# Side-chain swaps in a minibinder against a Crp/Fnr family regulator

The target is a Crp/Fnr family transcriptional regulator from Gammaproteobacteria, possibly one domain of it. Its site is a mostly helical surface where hydrophobic side chains lie among polar and charged ones.

Target sequence: MDAFDQLRKIFSALSGDDRNALLRYATFLHHDGDGVKSGEVVEAAAKENPQGLLRPKNERVVMAIRRLSETYPMLNHDKLLKQSADLMSAHLVSGREAAEVIDELEEIFQSHYQIYIDE

Starting binder, 63 residues: SSHWWLLVMLRAYPPEQLAPALRNQPLDEDEVLEAVREYGRRNPDKELVREYERVVIEYFRSQ

Predicted starting complex, target first:
Amino acid sequence: MDAFDQLRKIFSALSGDDRNALLRYATFLHHDGDGVKSGEVVEAAAKENPQGLLRPKNERVVMAIRRLSETYPMLNHDKLLKQSADLMSAHLVSGREAAEVIDELEEIFQSHYQIYIDE
Amino acid sequence: SSHWWLLVMLRAYPPEQLAPALRNQPLDEDEVLEAVREYGRRNPDKELVREYERVVIEYFRSQ
């Protein structure tokens, strides 16, 4: 069976996040035309930038959780699960303002992004 | 991974609050049901998981 056909089948079965990961790795192997040629040692793994998704006005907490997960695909979201759910519950149960809860969620994601950068 | 935010929502929201949380979002029913099944694979309260499934099915039927 043709290797490209095999790759196509695998890619079609992957989630959107896993497709993006595969494309990033393939781009890295191809050297993306940035002047890095075959045989050059790549310095420490390049860090991903946050996606440039803008915060809507009057955003709901559910929308913000979704936006932040898409803004920071490089983070280990499993580590953020409990803390994010606790903040969402605080909005639902304690009546905290959505904008305040979203501010705290952004701070948490930004803090974890800084840890990712400093690794 | 792509449904991680749905797992957050399921952890934070009881079933009666789920429909308002889903409203006005671009959602695929199969994706939401898969998130409920993923949640249920690790949740011992299977009656709760079935209730989430029921709520999701009814939500999308009404859409």
């Amino acid at each position: 069976m043709d290797a490209f056909d095999q790759l196509r089948k695998i890619f079609s079965a992957l989630s959107g996040d896993d497709r993006n990961a595969l494309l990033r790795y393939a781009t890295f192997l191809h050297h993306d035309g940035d002047g890095v040629k075959s045989g050059e040692v790549v310095e420490a793994a390049a860090k991903e930038n946050p996606q440039g998704l803008l915060r809507p006005k009057n955003e709901r907490v559910v929308m913000a959780i979704r936006r932040l997960s898409e803004t920071y695909p490089m983070l280990n979201h499993d580590k953020l699960l409990k803390q994010s759910a606790d903040l969402m519950s605080a909005h639902l149960v304690s009546g905290r303002e959505a904008a305040e809860v979203i501010d705290e969620l952004e701070e948490i994601f930004q803090s974890h992004y800084q840890i990712y950068i400093d690794e | 991974s792509s449904h991680w935010w749905l797992l957050v929502m399921l952890r934070a929201y009881p079933p009666e609050q789920l429909a308002p949380a889903l409203r006005n979002q671009p959602l695929d029913e199969d994706e939401v049901l898969e998130a409920v099944r993923e949640y249920g694979r690790r949740n011992p309260d299977k009656e709760l998981v079935r209730e989430y499934e029921r709520v999701v099915i009814e939500y999308f039927r009404s859409q």

The binder's first helix lies across the target's Val62, Ile65, Leu81, Ala85 and Met88, while its second helix and the following loop reach toward Leu92, Arg60 and Arg66. All structures and outcomes here are computed, with nothing measured. Each round alters the incumbent, the best design so far, and is judged against it.

## Round 1: A21Q/Q25M/L27E

A21Q/Q25M/L27E is predicted to impair binding. All three binder positions originally only graze the target. Met25 now packs against the target's Val62 and Glu27 forms a salt bridge with Arg66, but the binder's Tyr13 leaves Val62 and Pro26 loses its backbone hydrogen bond to Arg66. No single swap can be blamed.

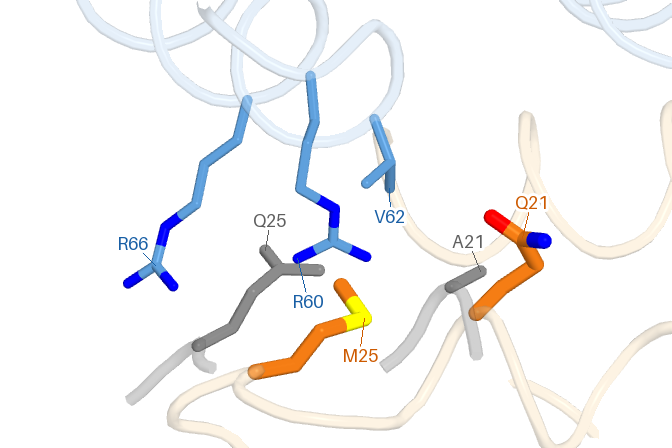
Q25M and A21Q near the target's Arg60, Val62 and Arg66, with old side chains gray, new ones orange and target residues blue. Here and below, any dashes link polar atoms that lie close in one sampled model; some don't hold up in repeat predictions, and the text doesn't count them.

## Round 2: V8A/A21V/Q25E

The V8A/A21V/Q25E variant is a poorer predicted binder. In helix 1, Val8 packs against the target's Ile65, Leu81, Ser84 and Ala85, whereas alanine hardly reaches that surface. Val21 stays peripheral, and Glu25 pairs with the target's Arg60. The new salt bridge may not repay the lost packing, though the swaps are not separated.

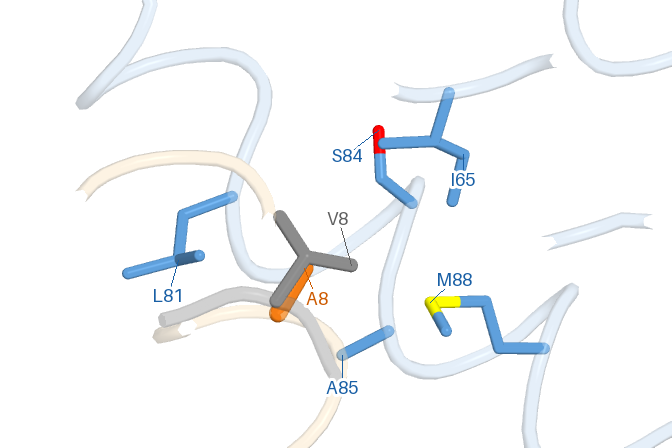
V8A beside the target's Ile65, Leu81, Ser84, Ala85 and Met88.

## Round 3: R23K

R23K is predicted to be harmless but no help, so the incumbent stays. This helix 2 residue hydrogen-bonds to the target's Arg60 through its backbone, which lysine does equally well.

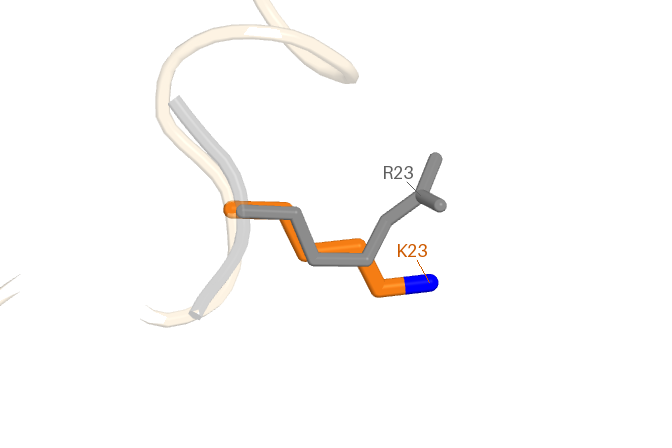
R23K, with no target residue close enough to draw.

## Round 4: M9K

M9K is predicted to be very harmful. The binder's Met9, in helix 1, lightly touches the target's Val62 and Met88; with lysine, the complex cannot be modelled reliably. A charge is probably costly beside these hydrophobic groups.

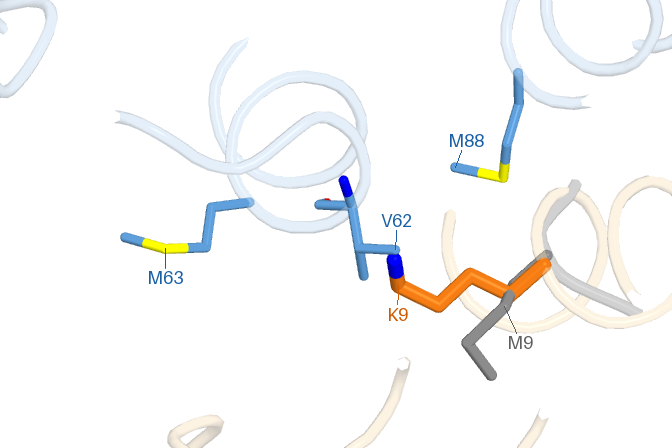
M9K laid onto the earlier design's pose, by the target's Val62, Met63 and Met88.

## Round 5: Y13K

Y13K is expected to be a much weaker binder. Tyr13, just past the binder's first helix, covers the target's Val62, Met88 and Leu92. The lysine variant finds no dependable placement, plausibly because the same nonpolar patch again faces a charge.

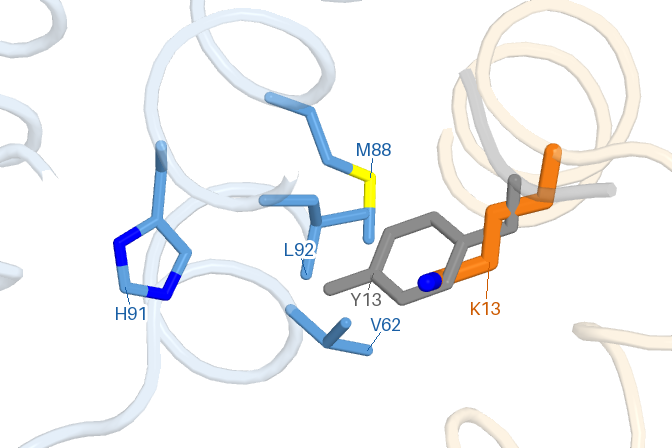
Y13K with the target's Val62, Met88, His91 and Leu92.

## Round 6: N24W

N24W is predicted to impair binding. The helix 2 asparagine only brushes the target's Arg60, and tryptophan packs against it. However, the binder's Arg23 loses its hydrogen bond to Arg60 and Tyr13 leaves Val62, suggesting that the large ring disturbs its neighbours.

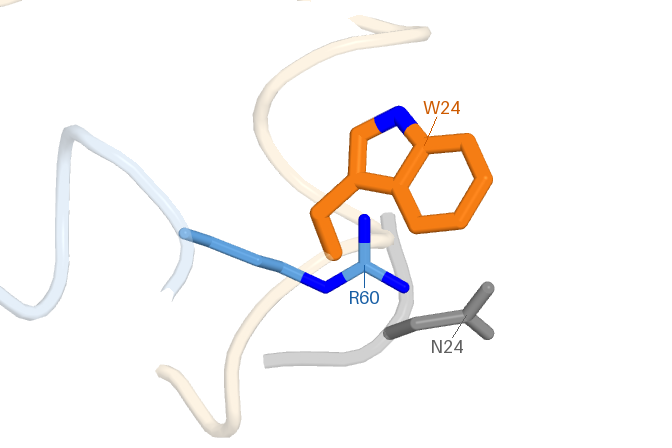
N24W near the target's Arg60, with the old binder laid onto the new pose.

## Round 7: A21W

A21W is a far poorer predicted binder. Ala21 in helix 2 skims the target's Arg60 and Val62, yet tryptophan makes no lasting contact. The binder's Trp5, Ala12 and Tyr13 lose packing on Ile65, Ala85 and Val62, respectively. Extra bulk here may unseat helix 1.

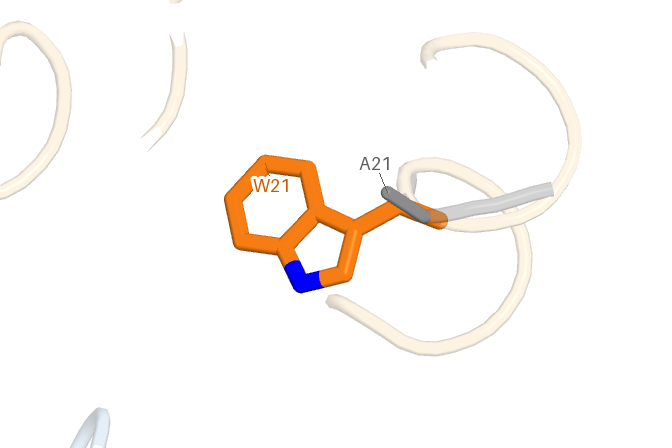
A21W with the old binder laid onto the new pose and no target residue close enough to draw.

## Round 8: P14I/A21L/Q25E

P14I/A21L/Q25E is predicted to be very harmful. The binder's loop residue Pro14 lies at the fringe of the target's Leu92, and Ala21 and Gln25 are similarly marginal. The variant has no trustworthy pose, so contacts cannot explain the loss, though enlarging position 21 echoes round 7.

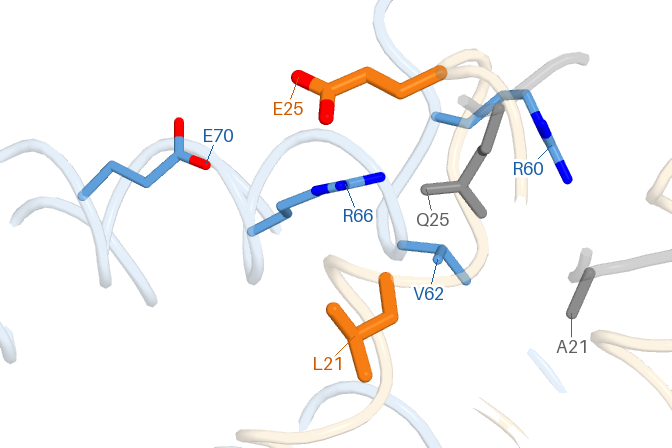
Q25E and A21L laid onto the earlier design's pose, near the target's Arg60, Val62, Arg66 and Glu70.

## Round 9: Q25R

Q25R is predicted to impair binding severely, leaving the complex's arrangement uncertain. The binder's Gln25 sits near the target's Arg60 and Arg66, which would probably repel another arginine. Charge cannot be everything, since the combinations containing Glu25 also fall behind.

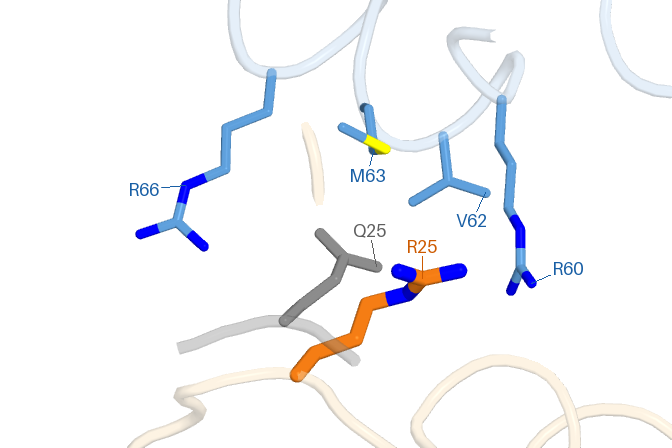
Q25R among the target's Arg60, Val62, Met63 and Arg66.

## Round 10: W4S

W4S is expected to be a far weaker binder. Trp4 in helix 1 nestles among the target's Ile65, Ser69, His77, Leu80, Leu81, Ser84 and Phe109, and hydrogen-bonds to the His77 backbone. Serine is too small to fill that pocket, which likely explains why no convincing pose remains.

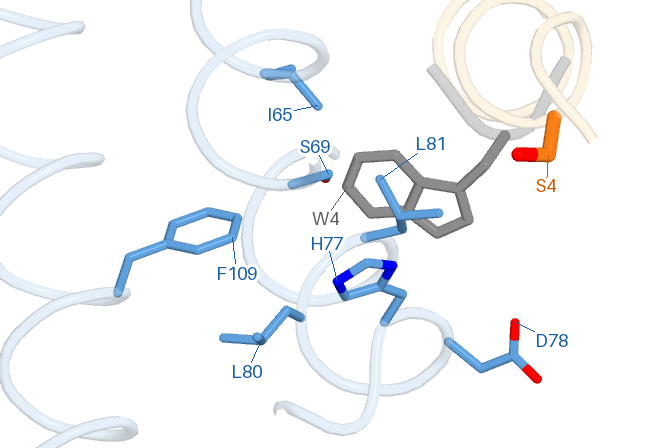
W4S with the target's Ile65, Ser69, His77, Leu80, Leu81 and Phe109.

## Round 11: A12W/P20S/A21S

The A12W/P20S/A21S variant is a much poorer predicted binder and cannot be placed with confidence. The binder's Ala12 fits against the target's Ala85 and Met88, its backbone bonding to Ser89, so tryptophan may lack room. The helix 2 swaps near the target's Arg60 could also contribute.

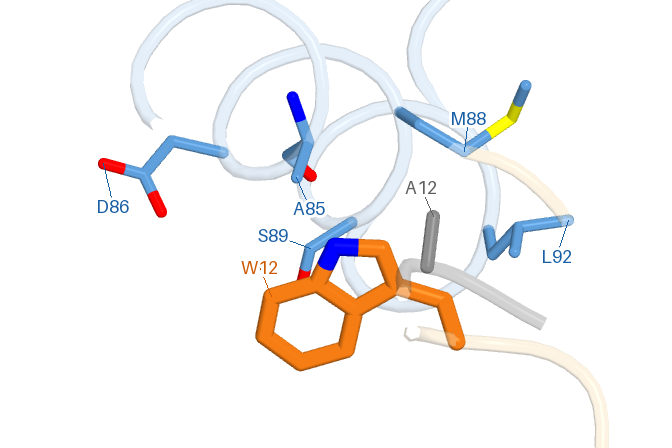
A12W by the target's Ala85, Asp86, Met88, Ser89 and Leu92.

## Round 12: E29R

E29R is predicted to be helpful, and this variant becomes the incumbent. Neither side chain at this helix 3 position steadily touches the target, and the binder's Tyr13 loses its packing on the target's Val62. The contacts do not account for the gain.

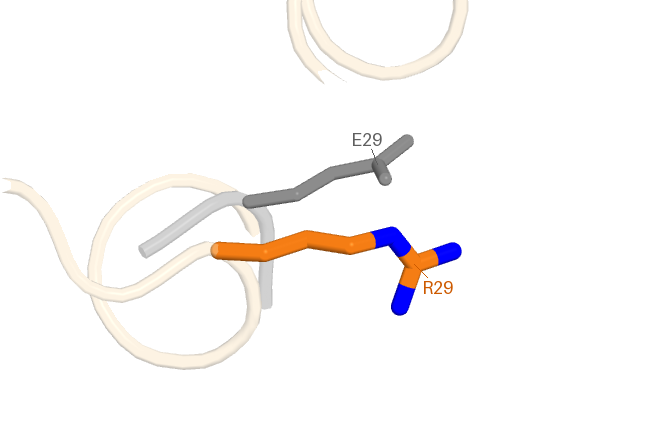
E29R, with no target residue near enough to be shown.

## Round 13: W4F

W4F is a poorer predicted binder than the new incumbent. Phenylalanine keeps most of the pocket contacts but loses the target's Ser84 and, lacking a ring NH, the hydrogen bond to His77. Alongside the serine result, this suggests that the pocket rewards a large aromatic ring.

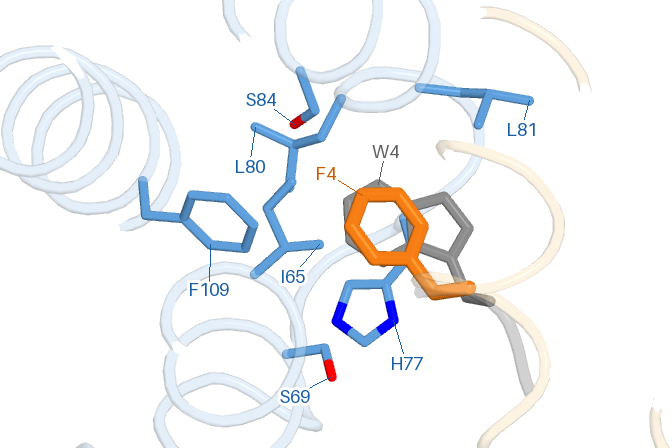
W4F amid the target's Ile65, Ser69, His77, Leu80, Leu81, Ser84 and Phe109.

## Round 14: W5E/V8A/V56A

W5E/V8A/V56A is predicted to be very harmful. In helix 1, Trp5 packs on the target's Val62, Ile65 and Arg66; glutamate gives up Val62 but forms a salt bridge with Arg66. Ala8 again makes only glancing contact, and position 56 in helix 4 stays off the interface. Binder hydrogen bonds to Arg60 and Arg66 also disappear. Which swap is responsible remains open.

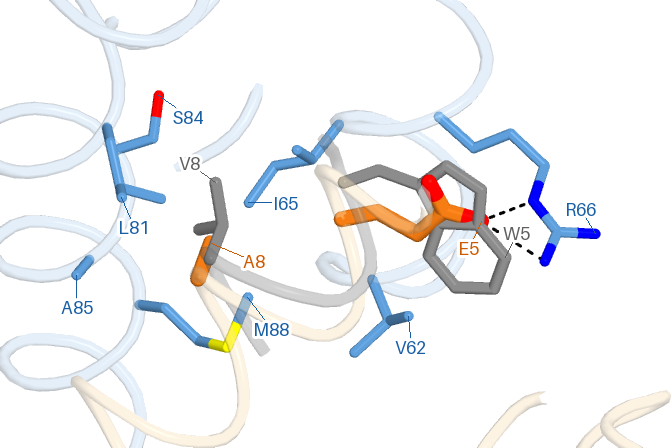
W5E and V8A facing the target's Val62, Ile65, Arg66, Leu81, Ala85 and Met88.

## Round 15: W5E/R11E/Y13V

W5E/R11E/Y13V is predicted to improve binding, and all three swaps join E29R in the incumbent. Glu5 forms its salt bridge with the target's Arg66 while keeping the packing on Val62 and Ile65. Glu11 rests on Ala85 as arginine did. Val13 keeps Leu92 but releases Met88, which the binder's Val8 and Met9 now pack against.

Credit cannot be divided, but Glu5 alone seems unlikely to explain round 14. Position 13 also appears not to need a ring, at least in this combination.

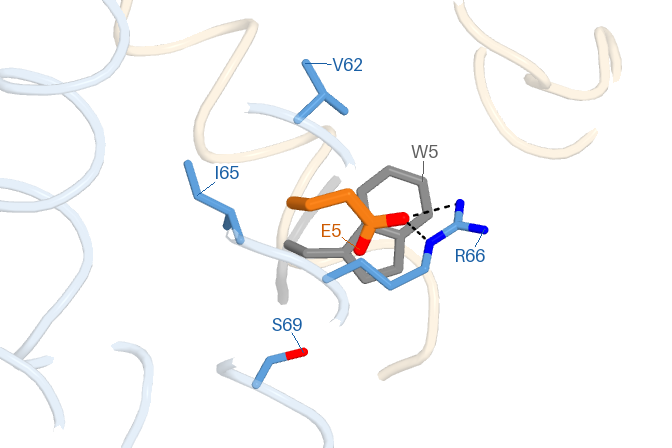
W5E next to the target's Val62, Ile65, Arg66 and Ser69.

## Round 16: M9F

M9F is expected to be a stronger binder and takes over as the incumbent. Met9 packs on the target's Val62 and Met88; phenylalanine trades Val62 for Leu92, which the binder's Asn24 and Gln25 now also reach. A broad nonpolar ring plausibly suits this patch, consistent with the poor showing of lysine here.

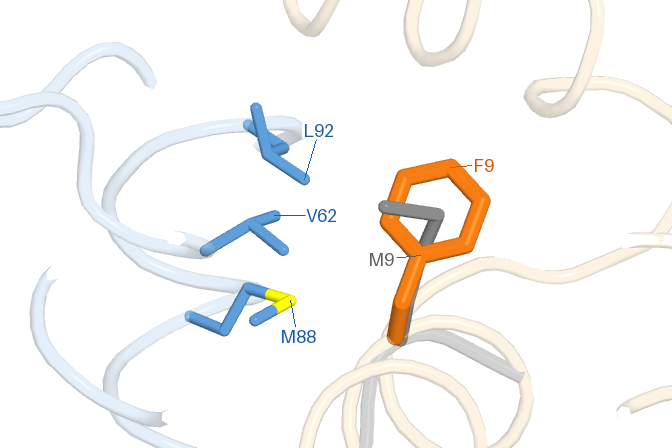
M9F with the target's Val62, Met88 and Leu92.

## Round 17: V8A

V8A on its own is predicted to impair binding. Valine packs on the target's Ile65, Leu81, Ser84, Ala85 and Met88, while alanine loses Ile65 and only grazes the rest. The binder's Trp4 regains Ser84 and the His77 hydrogen bond, both missing in the incumbent, without making up the difference. Lost packing at position 8 therefore probably contributes to rounds 2 and 14 too.

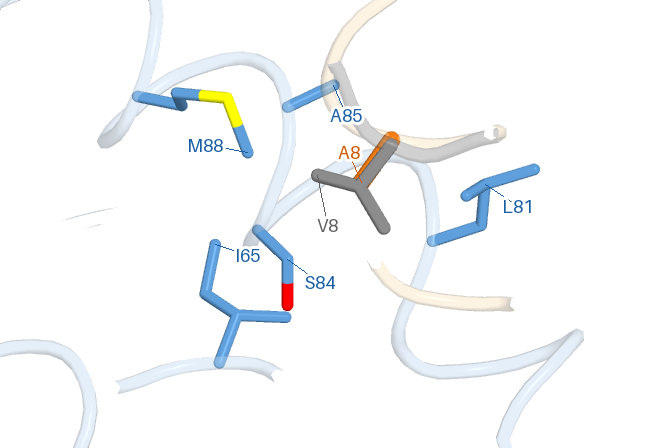
V8A opposite the target's Ile65, Leu81, Ser84, Ala85 and Met88.

## Round 18: R42K

R42K is predicted to be essentially neutral, and the incumbent is unchanged. Arg42 in the binder's third helix forms a salt bridge with the target's Asp78, which lysine does not maintain. That pairing apparently adds little.

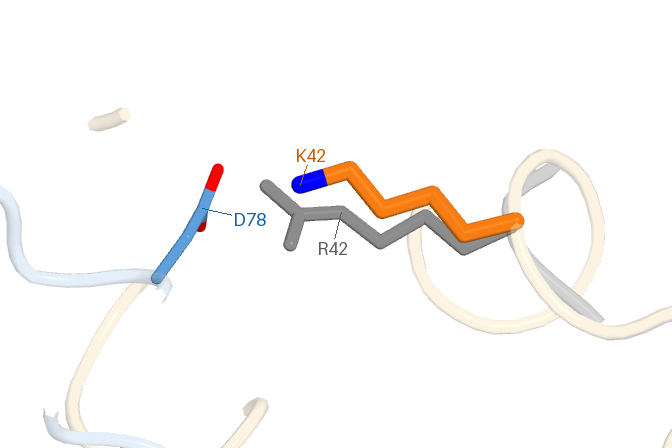
R42K near the target's Asp78.

## Round 19: A21Q

A21Q is a far poorer predicted binder. Ala21 lightly touches the target's Leu92, but glutamine holds no contact and the pose moves. The binder's Asn24 and Gln25 leave Leu92, and Gln25 also leaves Val62. Every variant replacing Ala21 falls behind, suggesting that its small size helps the binder seat itself.

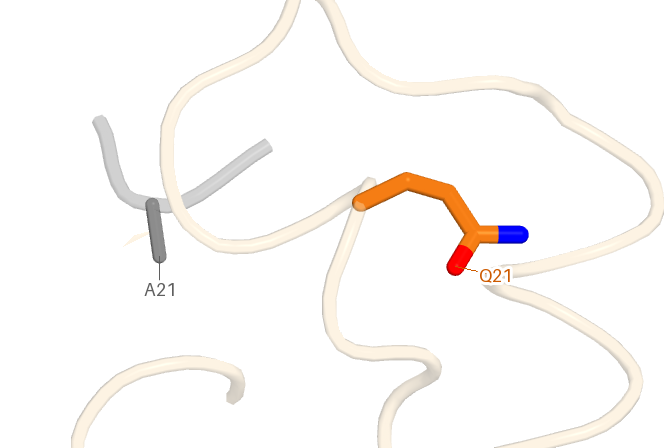
A21Q with the old binder laid onto the new pose and no target residue within drawing range.

## The resulting design

The best design is the round 16 variant, carrying W5E/M9F/R11E/Y13V/E29R. It is expected to be a much stronger binder than the starting design, and its interface is modelled with confidence.

Final sequence: SSHWELLVFLEAVPPEQLAPALRNQPLDRDEVLEAVREYGRRNPDKELVREYERVVIEYFRSQ

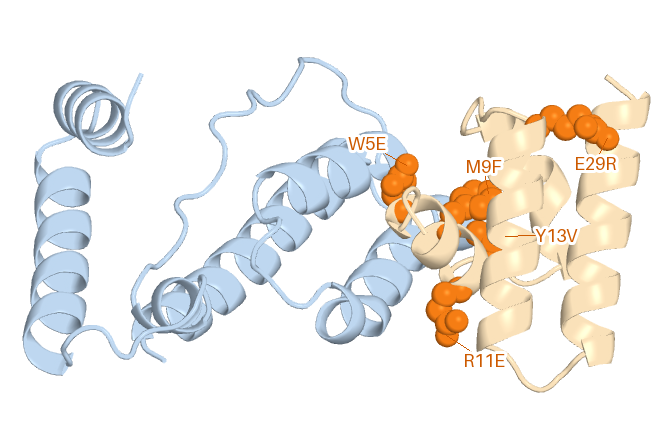
The whole final complex, with the target pale blue, the binder pale orange and side chains that differ from the start as orange spheres.

## What this target wants

The predictions favor a binder whose first helix carries the interface. Tryptophan at position 4 fills the target's pocket around Ile65, Leu80, Leu81 and Phe109, valine at 8 spans Ile65 to Met88, and phenylalanine at 9 covers Met88 and Leu92. Alanine fits closely at 12, although its replacement is tested only in combination.

At the edge, the favored design meets the target's Arg66 with the binder's Glu5 and Glu31, and Arg60 with the backbone of Pro26. Glu5, Glu11 and Val13 are supported only as a group, and the benefit of Arg29 is unexplained. Positions 23 and 42 tolerate lysine.

The predictions disfavor shrinking positions 4 or 8, enlarging Ala21, placing tryptophan at 24, and putting a positive charge at 9, 13 or 25. A new salt bridge is no guarantee of better predicted binding, particularly when hydrophobic packing is lost alongside it.